An arginine on a helix of the target, a bacterial toxin-antitoxin system antitoxin subunit, offers a binder both a positive charge to pair with and a long stem to lean against. It belongs to a helical site of charged side chains and a tyrosine, faced here by a 94-residue minibinder. All structures and outcomes below are computed predictions, and experiments might tell a different story.

Target: MLQLIDIKLEIDRHIKRIEAILPDIQNWLPLQKEDLDDTEKVKTIDSFIYRFTKIQDKMGEKLFPAVLKEFQEYKPNMPLIDVLNKLEKFELIDNVDMWIDFRKLRNNLTHDYPDNEAEIIETINLSITTYFKMKNIYLKMLNATGVY

Starting binder: SEEEEEELIRQAQEILAELERARERLQRIIAEGEGGEAIERIAEEAAELDDRQERVVLRAGGNNPKMRPRLELAEALYDELMSIVRAALRAAAQ

In silico complex, binder last:
């Protein structure tokens, strides 16, 4: 419980930061190629990507194992894939493939922009939708463990 | 501009150094058995550093490759510091 509360406080800080800038980004949706020429918009989008990455990493690396530990289902040195399989079995996530797709999206956002501006724009627009899906999973896990 | 980016890098490095010093002071406070007020002042200092860090993130872009390693180190240190602060405050309340 105390470990889970600390993890919640860490994730909530990133959520606070990302949601402070989301209204600006939402006013720009759907993003267009021309938006990539606006330096201030790009800096705001990059800040979203940074926080998106931090939230996802903390969920996968800290929250998911801590949730299983609360249900006495976590074993030492449990690989992430085994953690995800158990979470799916307990219906805390819809399926493992969904989370793997979120990680692929996160990797696409952070390592290299694609060569093609239309692809970059599609990836960024998808990440906004994906953020809300991640937040819903996060809130579901807090509710299932009794941490609000 | 290159000058603005250089200033932001300097600010990020300064924030990281201040977080390291705050951690050292916290370790001394705990070792010497000082009360919760000293620990709370460290927490307030850390929160101010995190607010400064957010301004750097917003101005540099969080995905800036020169900035991101420094930002990630500061994030990890902030989380460590606050975890210690919370544990120490819980212990003092008992």
């Amino acid at each position: 419980m105390l470990q889970l509360i600390d993890i919640k406080l860490e994730i909530d800080r990133h959520i606070k930061r990302i949601e402070a800038i989301l209204p600006d980004i939402q006013n720009w949706l759907p993003l267009q190629k021309e938006d990539l020429d606006d330096t201030e918009k790009v800096k705001t989008i990059d800040s979203f990507i940074y926080r998106f990455t931090k939230i996802q990493d903390k969920m996968g690396e800290k929250l998911f194992p801590a949730v299983l530990k609360e249900f006495q289902e976590y074993k030492p040195n449990m690989p992430l894939i085994d953690v995800l399989n158990k979470l799916e079995k307990f219906e805390l996530i819809d399926n493992v493939d969904m989370w793997i797709d979120f990680r692929k999206l996160r990797n696409n956002l952070t390592h290299d922009y694609p060569d093609n501006e239309a692809e970059i724009i599609e990836t960024i627009n998808l990440s906004i939708t994906t953020y809300f899906k991640m937040k819903n999973i996060y809130l579901k896990m807090l509710n299932a463990t009794g941490v609000y | 501009s290159e000058e603005e980016e250089e200033e932001l890098i300097r600010q990020a490095q300064e924030i990281l150094a201040e977080l390291e010093r705050a951690r050292e002071r916290l370790q001394r406070i705990i070792a010497e058995g000082e009360g919760g007020e000293a620990i709370e002042r460290i927490a307030e200092e850390a929160a101010e550093l995190d607010d400064r860090q957010e301004r750097v993130v917003l101005r540099a872009g969080g995905n800036n490759p020169k900035m991101r390693p420094r930002l990630e180190l500061a994030e990890a240190l902030y989380d460590e510091l606050m975890s210690i602060v919370r544990a120490a405050l819980r212990a003092a309340a008992q």

Each variant is compared with the parent sequence, meaning the best design so far. Every change is made in the binder.

Problem: What happens with E54->Y in helix 2 and G61->K in the following loop?

Solution: The pair is expected to reduce affinity greatly. E54 lay against target R17 and formed a salt bridge with target R51, while G61 only grazed the target. Tyrosine gives up the charge and lysine adds bulk, but with no reliable bound structure, the cause stays open.

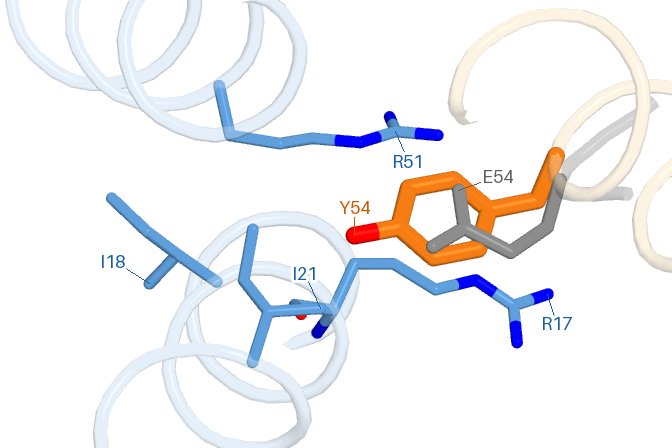
E54->Y laid onto the parent's pose near target R17, I21 and R51, with the old side chain gray, the new one orange and target residues blue. Dashes in these pictures mark polar contacts in a single prediction; the text goes by what most predictions agree on, which may be fewer bonds.

Problem: How do D50->N and V57->K, both in helix 2, fare?

Solution: A large drop in affinity is predicted, and the variant cannot be placed with confidence. D50 paired with target R13 and R17, and V57 rested on target S47 and Y50. Removing an acid and adding a base plausibly both suit this arginine-rich surface poorly.

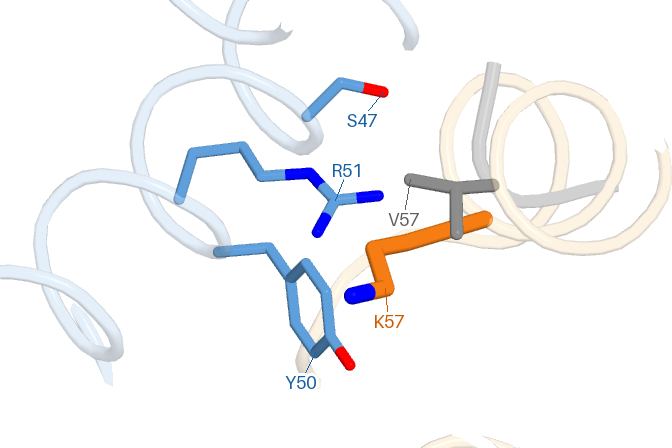
V57->K laid onto the parent's pose near target S47, Y50 and R51.

Problem: What follows from G61->L in the loop and R86->A in helix 3?

Solution: Expected affinity falls sharply, again without a dependable pose. R86 lay along target D6 and L9 and paired with D6, which alanine cannot do. Leucine may also crowd the loop, so neither change can be singled out.

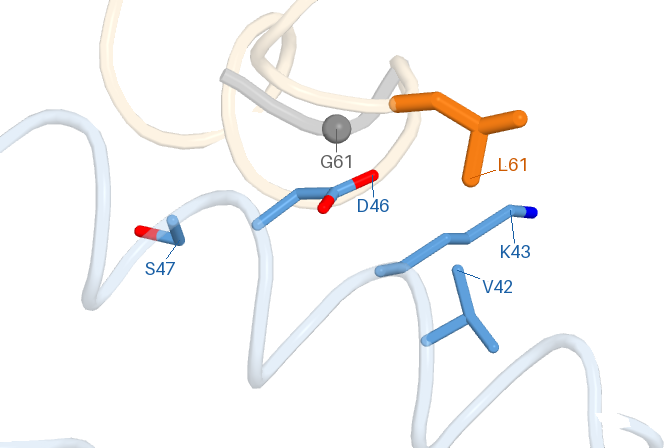
G61->L with target V42, K43, D46 and S47.

Problem: What do A43->G and E54->F do in helix 2?

Solution: Together they are expected to reduce affinity. F54 still lies against target R17, but the bridge to target R51 is gone. Binder position 43 has no steady contact before or after, though glycine may loosen the helix.

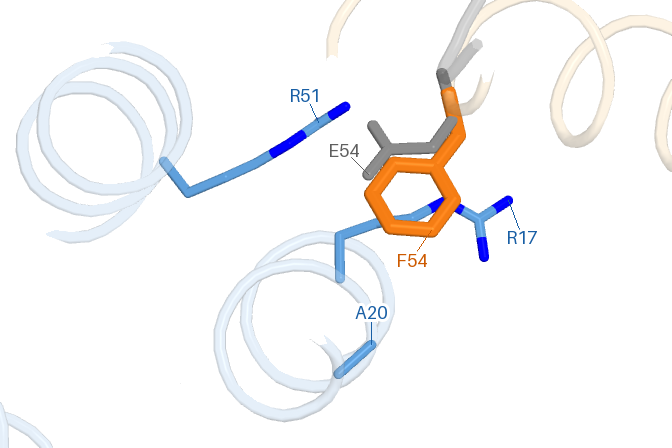
E54->F with target R17, A20 and R51.

Problem: How does E54->W perform alongside E72->Y in helix 3?

Solution: Predicted affinity stays about the same. W54 loses the salt bridge but spreads over target R17, I21, S47 and R51, and Y72 settles against target Y50 and K54, which E72 only brushed. Added packing may offset the lost charge. The starting design remains the parent sequence.

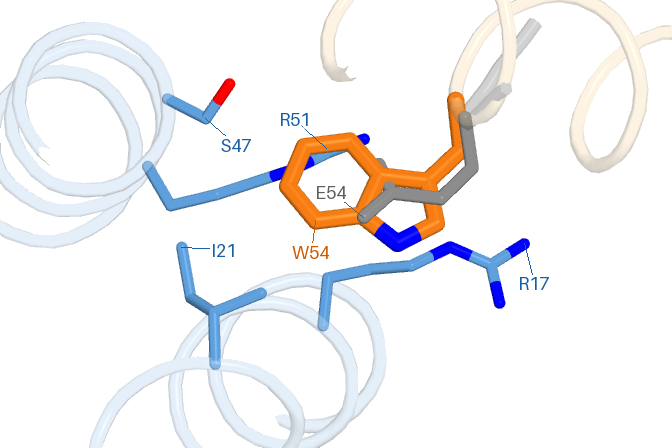
E54->W with target R17, I21, S47 and R51.

Problem: What comes of L58->D in helix 2 with S83->Y in helix 3?

Solution: This variant is expected to bind more weakly. Y83 gains packing against target D6, and binder position 58 stays marginal. Elsewhere, D50 stops packing against target R13, and V57 against target S47 and Y50, suggesting that helix 2 sits less snugly.

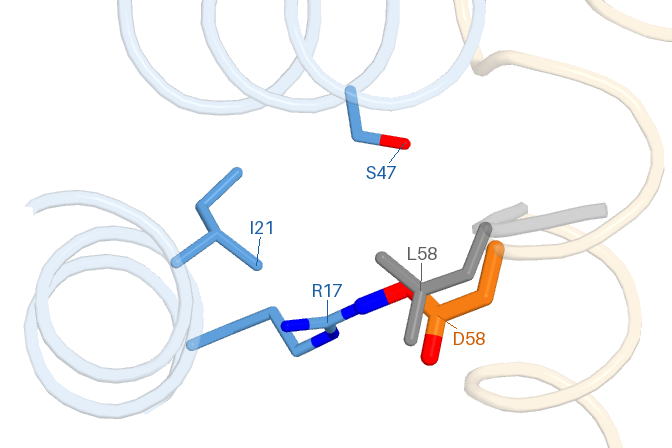
L58->D with target R17, I21 and S47.

Problem: What is the effect of V57->I alone, in helix 2?

Solution: The change is expected to enhance affinity, and it enters the parent sequence. Like valine, isoleucine makes a backbone hydrogen bond to target S47 and rests on target S47 and Y50; its extra carbon may fill that space better. Meanwhile, binder E75 trades its bridge to target R51 for a hydrogen bond to target H14.

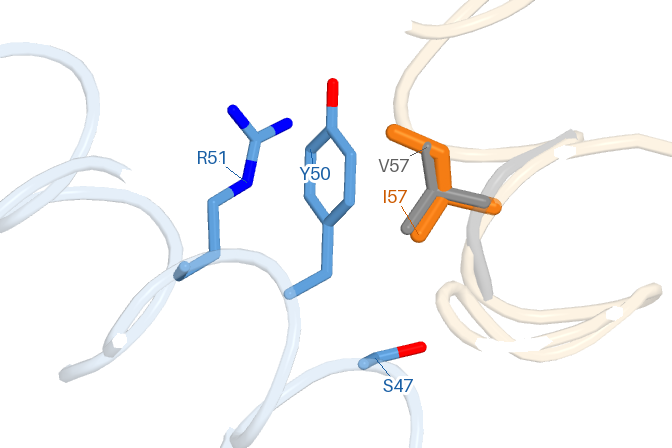
V57->I with target S47, Y50 and R51.

Problem: How does the new parent respond to L58->I with D79->N in helix 3?

Solution: Affinity is predicted to decline. D79 sat near the like charge of target E10 but formed salt bridges with target R13 and K58. N79 replaces these with a hydrogen bond to R13, so the bridges probably outweighed the repulsion, although the marginal I58 could contribute.

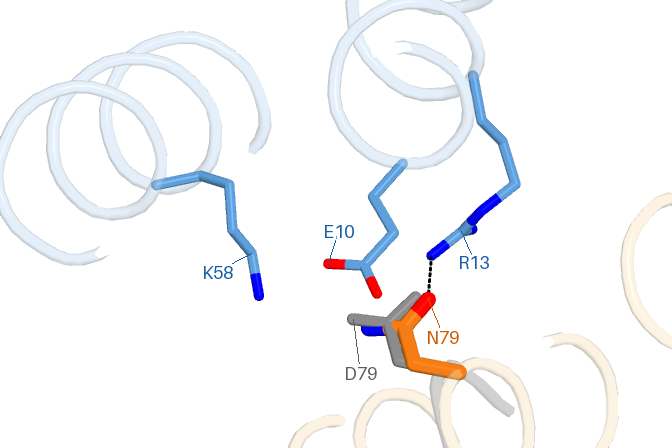
D79->N with target E10, R13 and K58.

Problem: What about D51->E in helix 2 with E75->F in helix 3?

Solution: The expected loss of affinity is large, and no trustworthy complex emerges. D51 paired with target R17, while E75 engaged target R13, H14 and K54. A bulky, uncharged ring in that polar cluster is a plausible culprit, but neither change is tested alone.

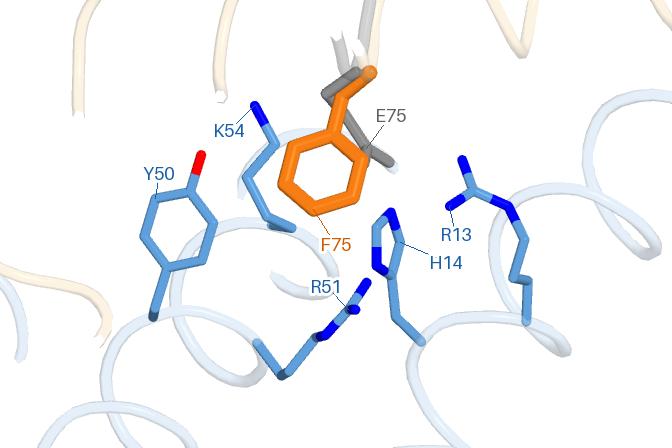
E75->F with target R13, H14, Y50, R51 and K54.

Problem: What happens when two acids swap lengths, with D50->E and E75->D?

Solution: Modelled affinity rises, and both changes are carried forward. E50 keeps the bridges to target R13 and R17. D75 holds R13 and, in place of target H14 and K54, pairs with target R51 and hydrogen bonds to target Y50. Binder R68 and L71 also gain contacts with Y50, so the shorter acid may let helix 3 sit closer.

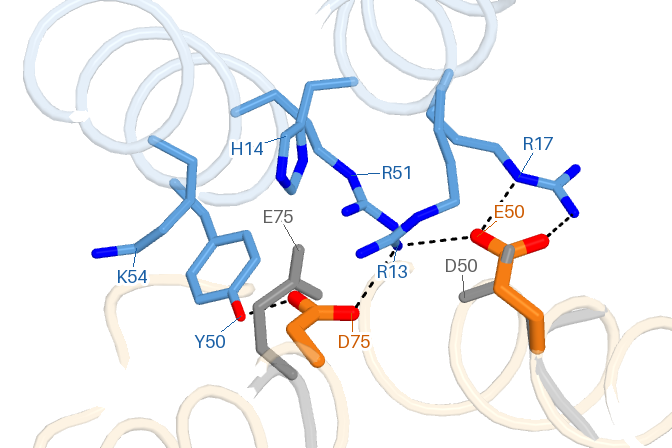
E75->D and D50->E with target R13, H14, R17, Y50, R51 and K54.

Problem: What results from E54->D and A60->S, both in helix 2?

Solution: The combination is expected to enhance affinity and becomes the parent sequence. D54 bridges target R17 as well as R51, while S60 merely skims target K43. Pairing with both arginines may explain the gain, even though some contacts lapse, including the bridge from binder D75 to R51.

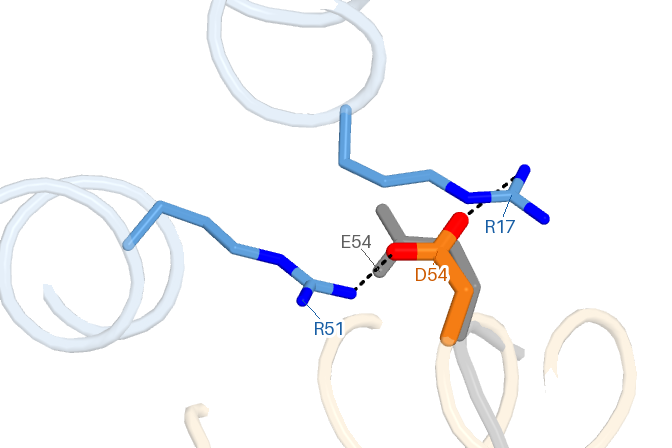
E54->D with target R17 and R51.

Problem: How does L58->K in helix 2 compare?

Solution: Expected affinity is essentially unchanged, and leucine stays. Either side chain only brushes target I21, K43 and S47, which suggests a position at the rim of the interface.

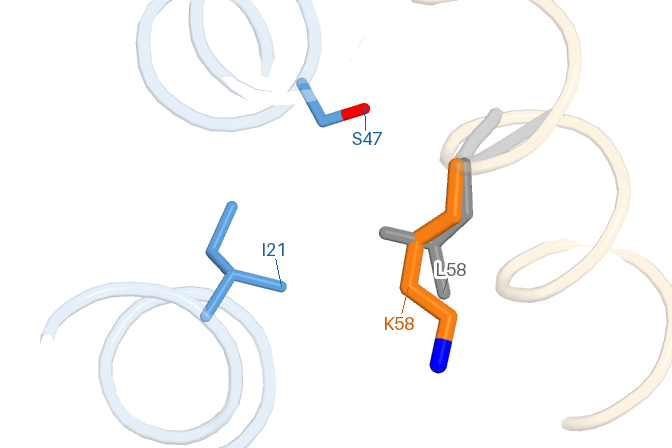
L58->K with target I21 and S47.

Problem: What is the outcome of E4->L in helix 1 with D54->V?

Solution: Weaker binding is predicted. Binder position 4 hardly reaches target K43 in either form. V54 still lies against target R17 but pairs with neither R17 nor R51, and it is probably too small to compensate through packing as tryptophan may have.

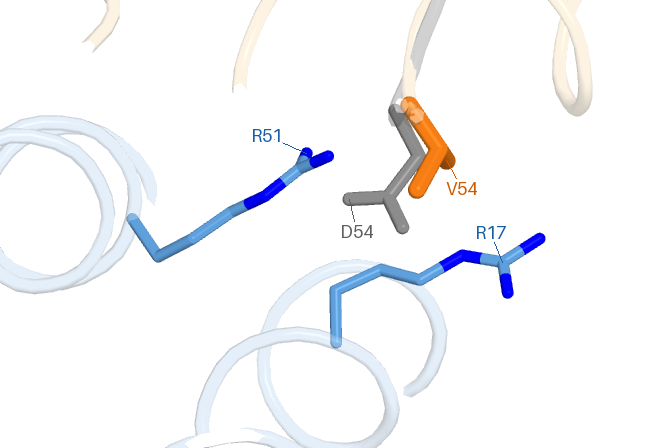
D54->V with target R17 and R51.

Problem: What does R86->S do by itself in helix 3?

Solution: It is expected to reduce affinity. Arginine lay along target D6 and L9 and paired with D6, whereas serine scarcely reaches D6. Both length and positive charge appear useful here.

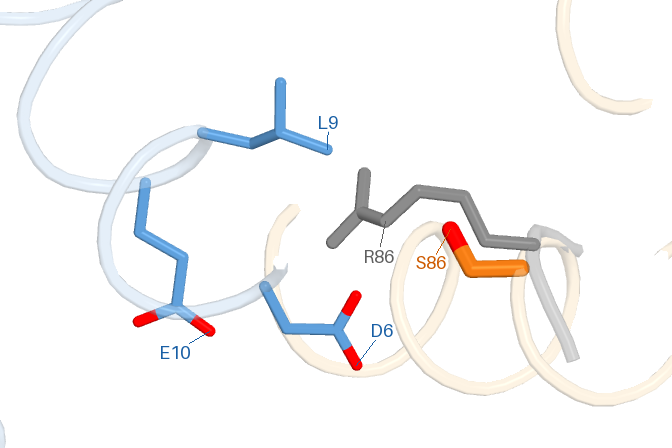
R86->S with target D6, L9 and E10.

Problem: How does E50->Q in helix 2 fare?

Solution: Predicted affinity goes down. Glutamine is close to glutamate in size, yet it loses the bridges to target R13 and R17 and the packing against R13. That points to charge as what holds this side chain in place.

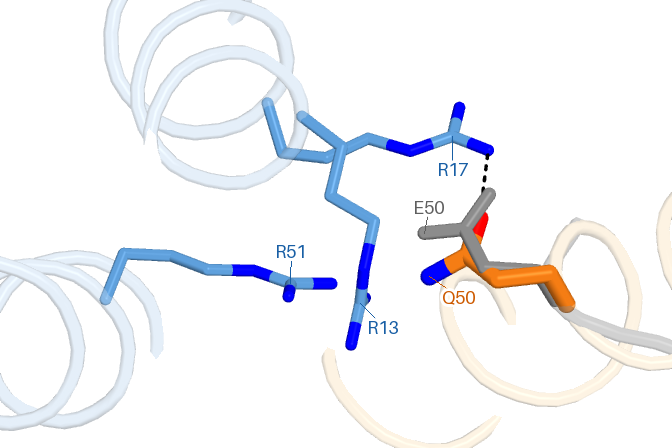
E50->Q with target R13, R17 and R51.

The best design overall carries D50->E, E54->D, V57->I, A60->S and E75->D. It has a confidently modelled interface and is expected to bind far more strongly than the starting design.

Final binder: SEEEEEELIRQAQEILAELERARERLQRIIAEGEGGEAIERIAEEAAELEDRQDRVILRSGGNNPKMRPRLELADALYDELMSIVRAALRAAAQ

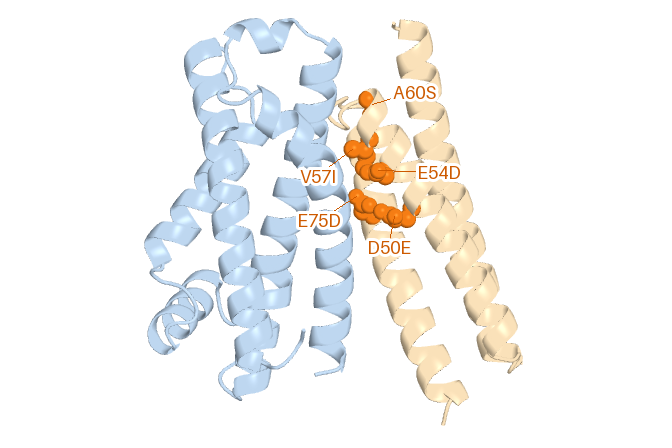
The final complex, with the target pale blue, the binder pale orange and the side chains that differ from the start as orange spheres.

For this target, the predictions favor acids facing the arginines. Binder E50, D51 and D54 surround target R17, with D54 also reaching R51, while binder E50, D75 and D79 pair with target R13. Length seems to matter too: the favored set has glutamate at 50 and aspartate at 54 and 75, though each arrived with a partner change.

Around target S47 and Y50, the predictions favor nonpolar packing, with isoleucine preferred to valine at binder position 57 and L71 also resting on Y50. Target D6 and L9 call for a long, positive side chain such as binder R86. Binder position 58 accepts leucine or lysine about equally.

The main things to avoid are neutralizing the acids that face the arginines and shortening R86. Among the neutral replacements for those acids, only W54, accompanied by Y72, breaks even. Lysine at binder position 57 and large side chains at 61 also deserve caution, though they appear only in paired changes.